# Varying a nanobody against a stress-response A/B barrel protein

A helix glutamate stands out in this site, meeting the nanobody's framework rather than its loops. It belongs to the target, a stress-response A/B barrel domain-containing protein from Acidobacteriota.

Target sequence: MAVIMRLVQQFEHSKREEFIALEKQFAALEHRGILPRGERLIPISSRDPGNTLIWQASFKDLCAAQAALKLFETNPEHTELAHKQKHFFKDAWIEFYEVLEC

Starting nanobody: EVQLVESGGGLVQPGGSLTLSCAASGFTFSSAVMAWYRQAPGKKRELVAGIFGNGTTFYMDSVKGRFTISRDNAKNSVYLQMNSLRAEDTAVYYCARLIGDPSSPGGFSHWGQGTLVTVSS

Structure prediction before any mutation:
Amino acid sequence: MAVIMRLVQQFEHSKREEFIALEKQFAALEHRGILPRGERLIPISSRDPGNTLIWQASFKDLCAAQAALKLFETNPEHTELAHKQKHFFKDAWIEFYEVLEC
Amino acid sequence: EVQLVESGGGLVQPGGSLTLSCAASGFTFSSAVMAWYRQAPGKKRELVAGIFGNGTTFYMDSVKGRFTISRDNAKNSVYLQMNSLRAEDTAVYYCARLIGDPSSPGGFSHWGQGTLVTVSS
Repeated sequence: MAVIMRLVQQFEHSKREEFIALEKQFAALEHRGILPRGERLIPISSRDPGNTLIWQASFKDLCAAQAALKLFETNPEHTELAHKQKHFFKDAWIEFYEVLEC
Repeated sequence: EVQLVESGGGLVQPGGSLTLSCAASGFTFSSAVMAWYRQAPGKKRELVAGIFGNGTTFYMDSVKGRFTISRDNAKNSVYLQMNSLRAEDTAVYYCARLIGDPSSPGGFSHWGQGTLVTVSS
């Protein structure tokens, strides 16, 4: 069953430019096939505040999503960028959804 | 504020068993992905196992088949049943909300003190 992973990231408003610059570096790793490819979403109308950036990706099943979590914890290029980005967060969390086929 | 209190560690012989517990507060526990991490002396903290809000579990290969993660949403608690323990399982074990809170001062305030597991003959 297809699964959507959402990384919900709330950054310091004054650090928006720096936060997005790092997101472009994460995107470069995705385009090189090092990390799973996802899309980046910012709120236009949402419960989330305007200083939110959501990274969202689809996986064929929960097993594939779990493999991505393991990769985020172990890949050194990811962890290096994550260490740089952590100084710009206010909060962050992860959400998972099953896709309901209708 | 997020608080995580680990317990249940101790000294055990190879092949032995332990159950670790974690009491959590300060966030919506029932919807969170909870995890156990461990840190051996001189090594980086590593993910061991995780459990989704719906009870689905996953394990790193090194512990698969030997460890079982579980949760009790009524008690805001996470457990790790460790069986067939080996010397390489010796570490301080931490529970955490997976993908923690990187915006906290120090970035690590949502780690408890951990609980030590020593596997030695």

That glutamate, Glu73, touches binder Tyr37 and Leu47, while the binder's CDR2 loop lies along target Leu62, Gln66 and Leu69. Numbering is sequential along each chain, with no antibody scheme. All structures and binding effects here are computed, not measured. Each variant changes the working design, the best binder so far.

## 1. Glycine 100 to alanine

Binder Gly100, in CDR3, has no stable target contact. Tighter or looser binding after a change to alanine?

Result: Looser, by prediction. No reliable bound arrangement emerges, so contacts cannot explain it; perhaps the loop needs glycine's flexibility or small size.

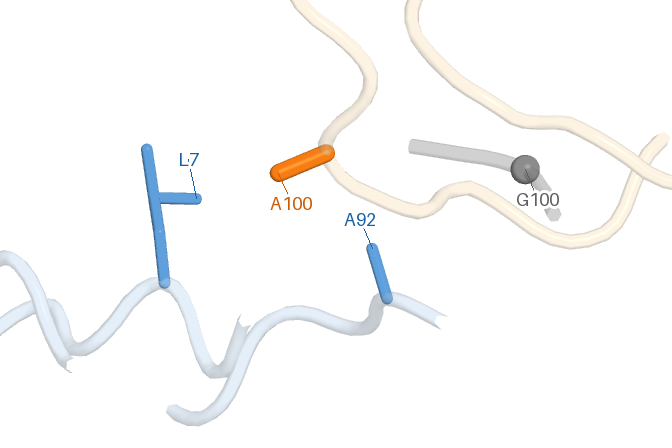
Glycine 100 (gray) to alanine (orange), overlaid on the earlier pose, with target Leu7 and Ala92 (blue). Throughout, dashed lines are the polar contacts of just the one model drawn; the description keeps to bonds found in a majority of the models.

## 2. Phenylalanine 58 to valine

Binder Phe58, in CDR2, rests against target Gln66 and Leu69. If the working design acquires valine here, which way does binding move?

Result: Downward, the prediction says. The binder cannot be placed with confidence, though valine is plausibly too short to replace the ring.

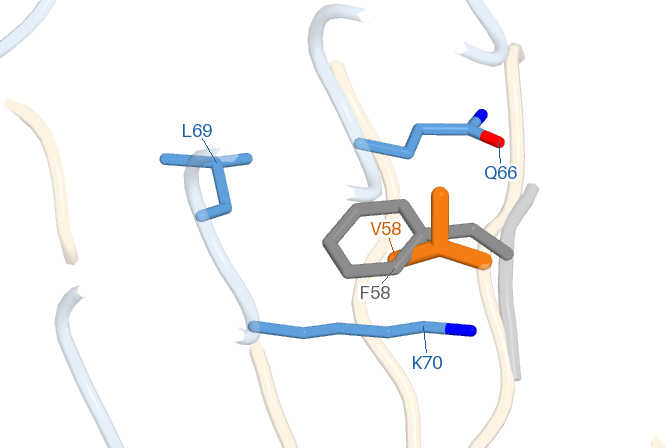
Phenylalanine 58 to valine, overlaid on the earlier pose, with target Gln66, Leu69 and Lys70.

## 3. Aspartate 101 to arginine

Binder Asp101, in CDR3, has no lasting target partner. Does the arginine version improve on the working design?

Result: Yes, predicted binding improves greatly, and the change is kept. Arginine forms a salt bridge with target Glu23, hydrogen-bonds to His78 and Gln85, and lies against Phe26, Ala82 and Phe89. Its long, positive side chain apparently suits a partly aromatic pocket holding an acid.

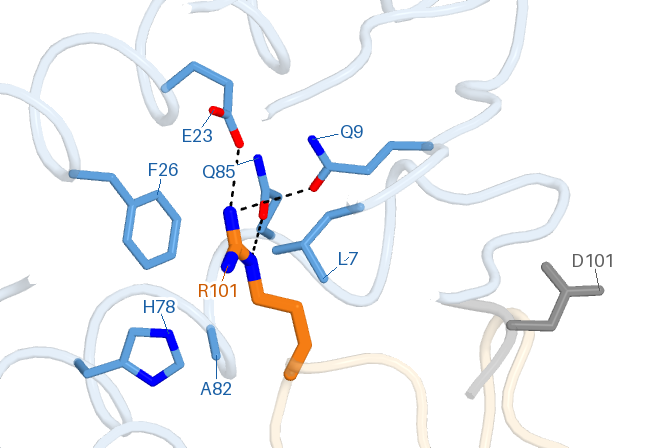
Aspartate 101 to arginine, the old binder overlaid on the new pose, with target Glu23, Phe26, His78 and Gln85.

## 4. Phenylalanine 52 to leucine

Binder Phe52, in CDR2, touches target Leu62, Gln66 and Phe96. Tighter or looser with leucine?

Result: Tighter, as modelled, so leucine joins the working design. It keeps target Leu62 and Phe96 but gives up Gln66. The smaller side chain may fit this hydrophobic patch more comfortably.

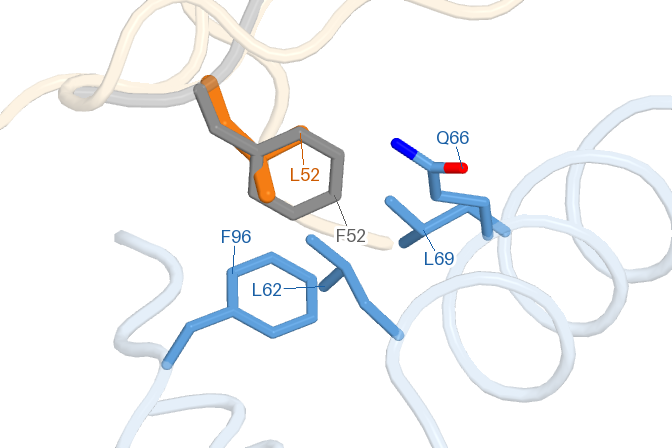
Phenylalanine 52 to leucine, with target Leu62, Gln66, Leu69 and Phe96.

## 5. Arginine 101 to serine

Binder Arg101 holds target Glu23 and its other pocket partners, now including Gln9, despite the like charge of nearby Arg40. Supposing it becomes serine, where does binding go?

Result: Sharply downward, in the prediction. Serine only grazes target Leu7 and Gln9, the binder shifts, and its Tyr37 leaves target Glu73. Emptying the pocket probably removes an anchor.

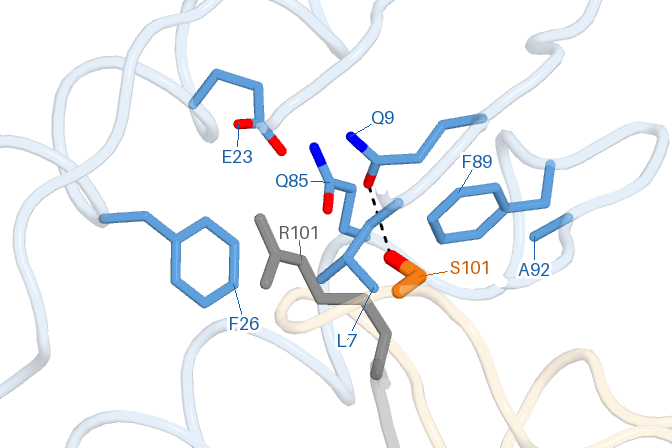
Arginine 101 to serine, with target Leu7, Gln9, Glu23 and Phe26.

## 6. Phenylalanine 58 to tyrosine

Binder Phe58 now covers target Gln66, Leu69 and Lys70. Is binding improved in the tyrosine version?

Result: No, computed binding declines steeply. The ring keeps target Gln66 and Leu69 but loses Lys70, which pairs with binder Asp61. Farther off, binder Arg101 loses hydrogen bonds to target His78 and Gln85. Accommodating the hydroxyl may disturb the wider interface.

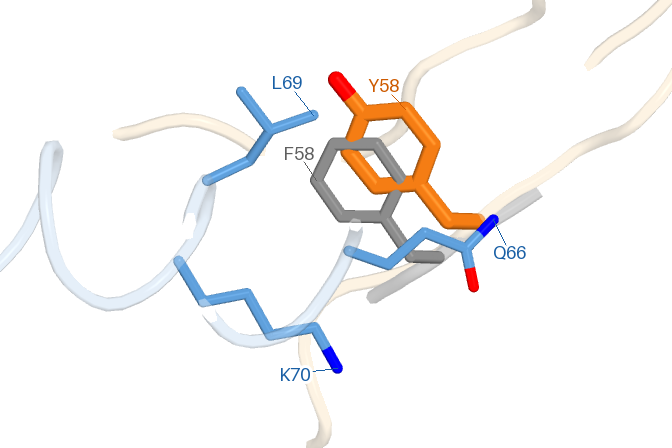
Phenylalanine 58 to tyrosine, with target Gln66, Leu69 and Lys70.

## 7. Arginine 101 to glutamate and serine 104 to aspartate

In CDR3, binder Arg101 pairs with target Glu23, and binder Ser104 hydrogen-bonds to target Lys86. Tighter or looser with two acids here?

Result: Much looser, by prediction, with no dependable pose. Repulsion between the new glutamate and target Glu23 is plausible, but neither change is tested alone.

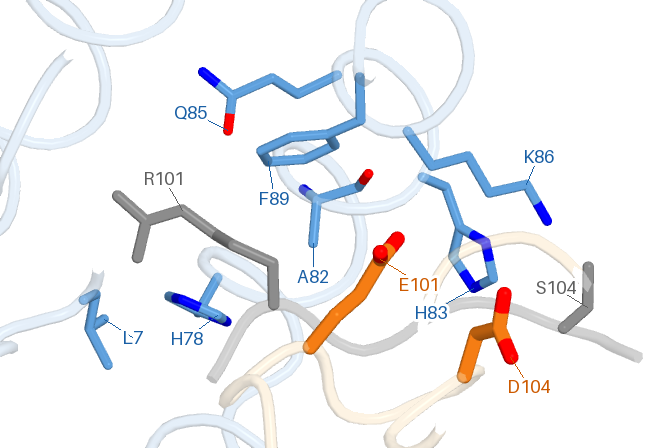
Arginine 101 to glutamate and serine 104 to aspartate, with target His78, Gln85, Lys86 and Phe89.

## 8. Glycine 100 to serine

Binder Gly100 now brushes target Leu7, Phe72, His78 and Ile94. If it becomes serine, which way does binding move?

Result: Far downward, as modelled. Serine presses on target Leu7, while binder Tyr37 loses target Glu73 and binder Phe58 loses target Lys70. Even a small side chain may push the binder out of position, at a cost that new polar contacts elsewhere do not repay.

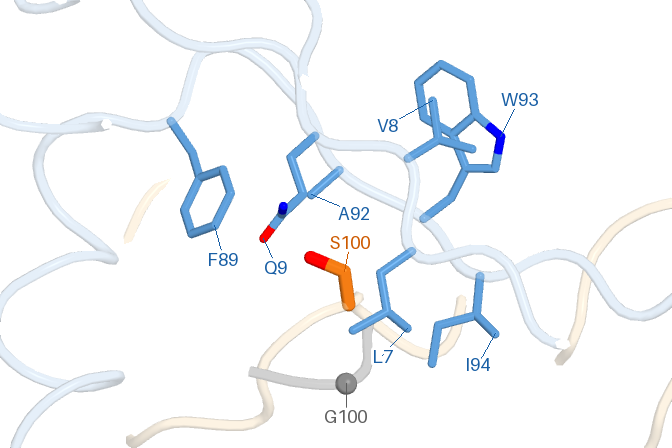
Glycine 100 to serine, with target Leu7, Gln9, Ala92 and Ile94.

## 9. Phenylalanine 58 to valine and proline 102 to threonine

Binder Phe58 meets target Gln66, Leu69 and Lys70; binder Pro102, in CDR3, sits among target Phe72, Glu73, His78, Thr79 and Ala82. Does replacing both improve binding?

Result: No, predicted binding falls a long way. The pose shifts, taking valine to target Leu62 and Gln66 and threonine to target Gln85 and Phe89. Binder Tyr59 and Met60 release target Lys70. The grip on that helix seems weakened, and either change could contribute.

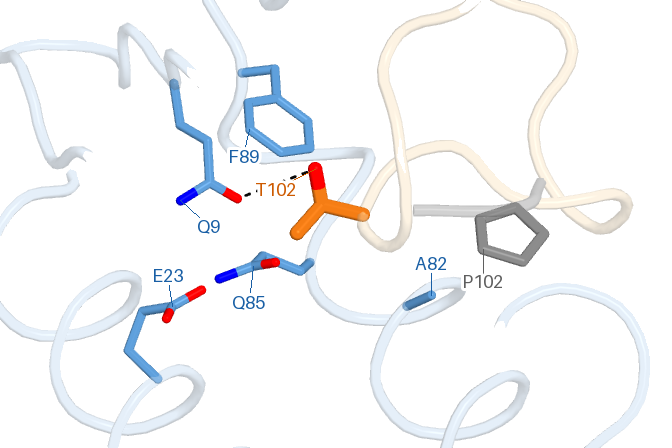
Proline 102 to threonine, the old binder overlaid on the new pose, with target Ala82, Gln85 and Phe89.

## 10. Tyrosine 59 to glutamate

Binder Tyr59, in CDR2, hydrogen-bonds through its backbone to target Lys70. Tighter or looser with glutamate?

Result: Neither, really: predicted binding is about level, and tyrosine stays. Glutamate makes the same backbone bond, which probably explains why the side chain matters little.

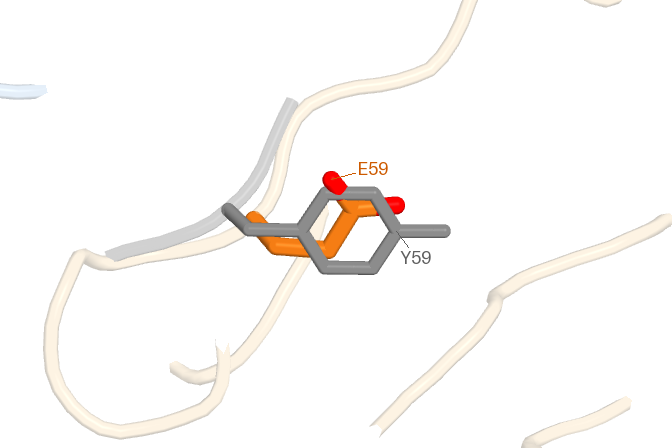
Tyrosine 59 to glutamate, with no target residue close enough to draw.

## 11. Isoleucine 99 to tyrosine

Binder Ile99, in CDR3, leans on Ala92 in a target strand. With tyrosine in its place, where does binding head?

Result: Downward, according to the calculation. Tyrosine keeps target Ala92 and adds Trp93, but binder Tyr37 and Phe58 lose target Glu73 and Lys70, respectively. Extra bulk on the strand may cost contact with the helix.

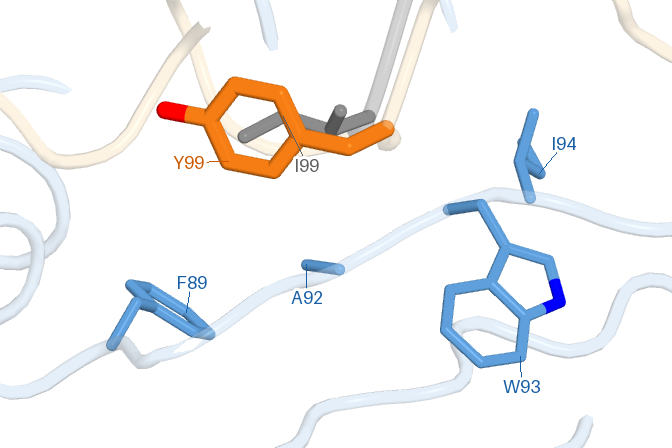
Isoleucine 99 to tyrosine, with target Phe89, Ala92, Trp93 and Ile94.

## 12. Isoleucine 99 to serine and arginine 101 to aspartate

Binder Ile99 touches target Ala92, and binder Arg101 fills the pocket at target Glu23. Does this double variant improve on the working design?

Result: No, expected binding declines severely, and no trustworthy pose emerges. Undoing the change from variant 3 could be reason enough; serine's share is unknown.

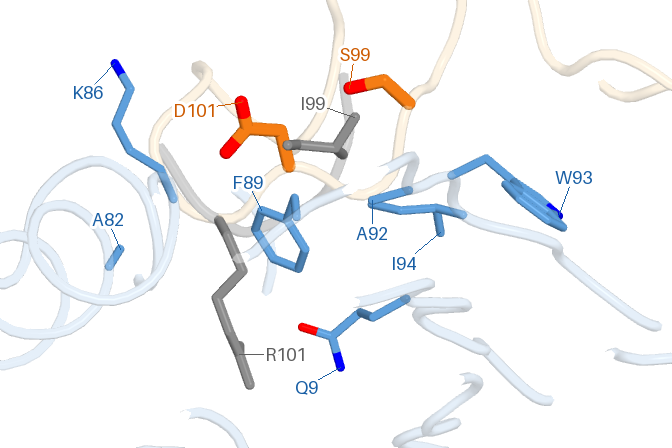
Isoleucine 99 to serine and arginine 101 to aspartate, with target Gln9, Phe89, Ala92 and Trp93.

## 13. Threonine 57 to glutamine and phenylalanine 108 to valine

Binder Thr57, in CDR2, skims target Gln66; binder Phe108, in CDR3, lies on target Phe89, Asp91 and Ala92. Tighter or looser after both changes?

Result: Looser, as computed. Glutamine still only skims target Gln66, valine finds no stable partner, and binder Ser104 loses its bond to target Lys86. Lost aromatic packing is the likelier cause, though it is not isolated.

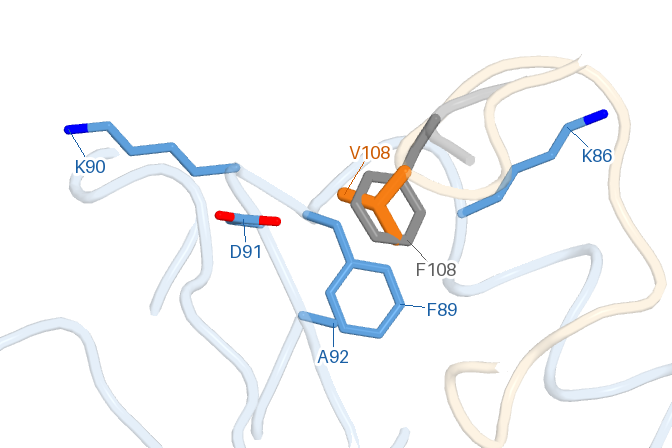
Phenylalanine 108 to valine, with target Lys86, Phe89, Asp91 and Ala92.

## 14. Proline 102 to glycine and proline 105 to aspartate

Binder Pro102 nestles against target Phe72, Glu73, His78, Thr79 and Ala82, while binder Pro105 has no regular contact. If CDR3 trades both prolines, which way does binding move?

Result: Upward, by prediction, and both changes are kept. Glycine lightly touches target Glu73 and Ala82, and the aspartate's backbone bonds to target His83. Binder Arg101 exchanges its side-chain bonds to target His78 and Gln85 for a backbone bond to His78. A less rigid loop may settle better against the helices, but neither change can claim the credit alone.

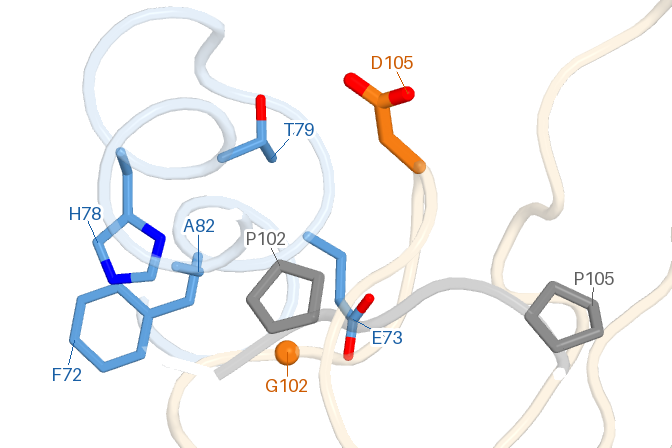
Proline 102 to glycine and proline 105 to aspartate, with target Phe72, Glu73, His78 and Ala82.

## 15. Phenylalanine 58 to serine and histidine 110 to tyrosine

Binder Phe58 spans target Gln66, Leu69 and Lys70; binder His110, in CDR3, hydrogen-bonds to target Asp91. Is binding improved with both replaced?

Result: No, modelled binding declines. Tyrosine preserves the bond to target Asp91, but serine scarcely reaches Gln66, and binder Met60 and Leu98 lose their helix contacts. The missing ring is the likely cause, although tyrosine may contribute.

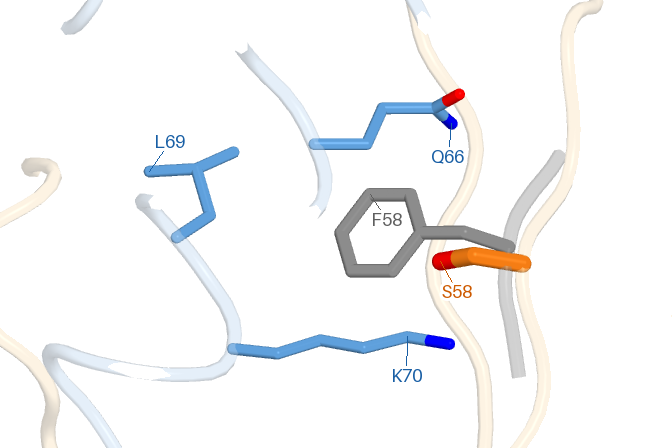
Phenylalanine 58 to serine, with target Gln66, Leu69 and Lys70.

## 16. Arginine 97 to asparagine and glycine 100 to arginine

Binder Arg97, in CDR3, forms a salt bridge with target Asp91, bonds to Ala92's backbone and rests on Trp93. Binder Gly100 grazes target Leu7, Leu69, Phe72 and Ile94. Tighter or looser after both changes?

Result: Far looser, the prediction says. Asparagine holds no lasting contact, and the new arginine lies against target Lys86 and Phe89. Despite new hydrogen bonds elsewhere, the lost salt bridge and the added bulk may both hurt.

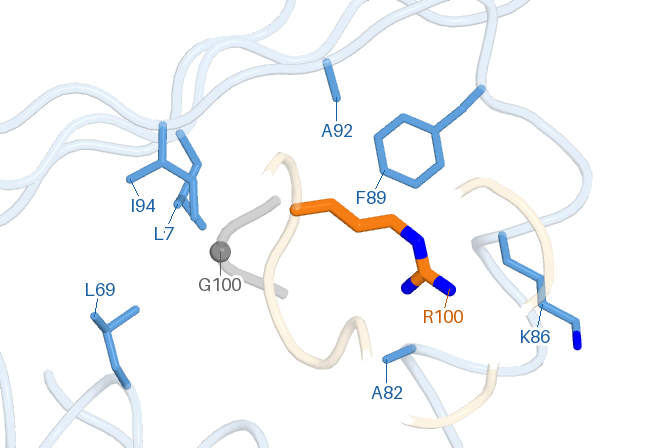
Glycine 100 to arginine, with target Leu7, Leu69, Lys86 and Phe89.

## Which design comes out ahead?

Variant 14 is the best overall, with predicted binding far better than the start and a confidently modelled interface. It carries phenylalanine 52 to leucine, aspartate 101 to arginine, proline 102 to glycine and proline 105 to aspartate.

Final sequence: EVQLVESGGGLVQPGGSLTLSCAASGFTFSSAVMAWYRQAPGKKRELVAGILGNGTTFYMDSVKGRFTISRDNAKNSVYLQMNSLRAEDTAVYYCARLIGRGSSDGGFSHWGQGTLVTVSS

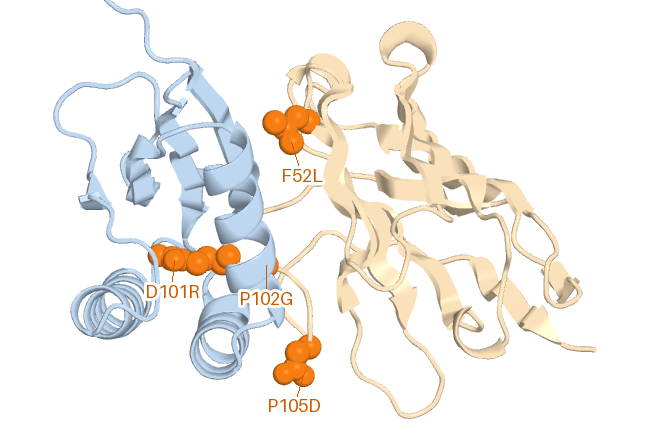
The final complex, with the target pale blue, the binder pale orange and side chains that differ from the start as orange spheres.

## What does this target want from a binder?

Above all, the predictions favor arginine at binder position 101, reaching target Glu23 beside Phe26. Around it they favor glycine at 100 and, as a pair, glycine at 102 and aspartate at 105. In CDR2 they favor phenylalanine at 58, across target Gln66, Leu69 and Lys70, and leucine at 52, against target Leu62 and Phe96.

The favored design also keeps binder Tyr37 on target Glu73, and binder Arg97, Phe108 and His110 around target Asp91, though none of these is changed alone. Binder position 59 appears to work through its backbone.

The predictions argue against serine or an acid at binder position 101, any of the side chains tried at 100, a smaller or hydroxyl-bearing residue at 58, and tyrosine's bulk at 99. They also suggest that a new local contact is a poor trade when it disturbs established ones elsewhere.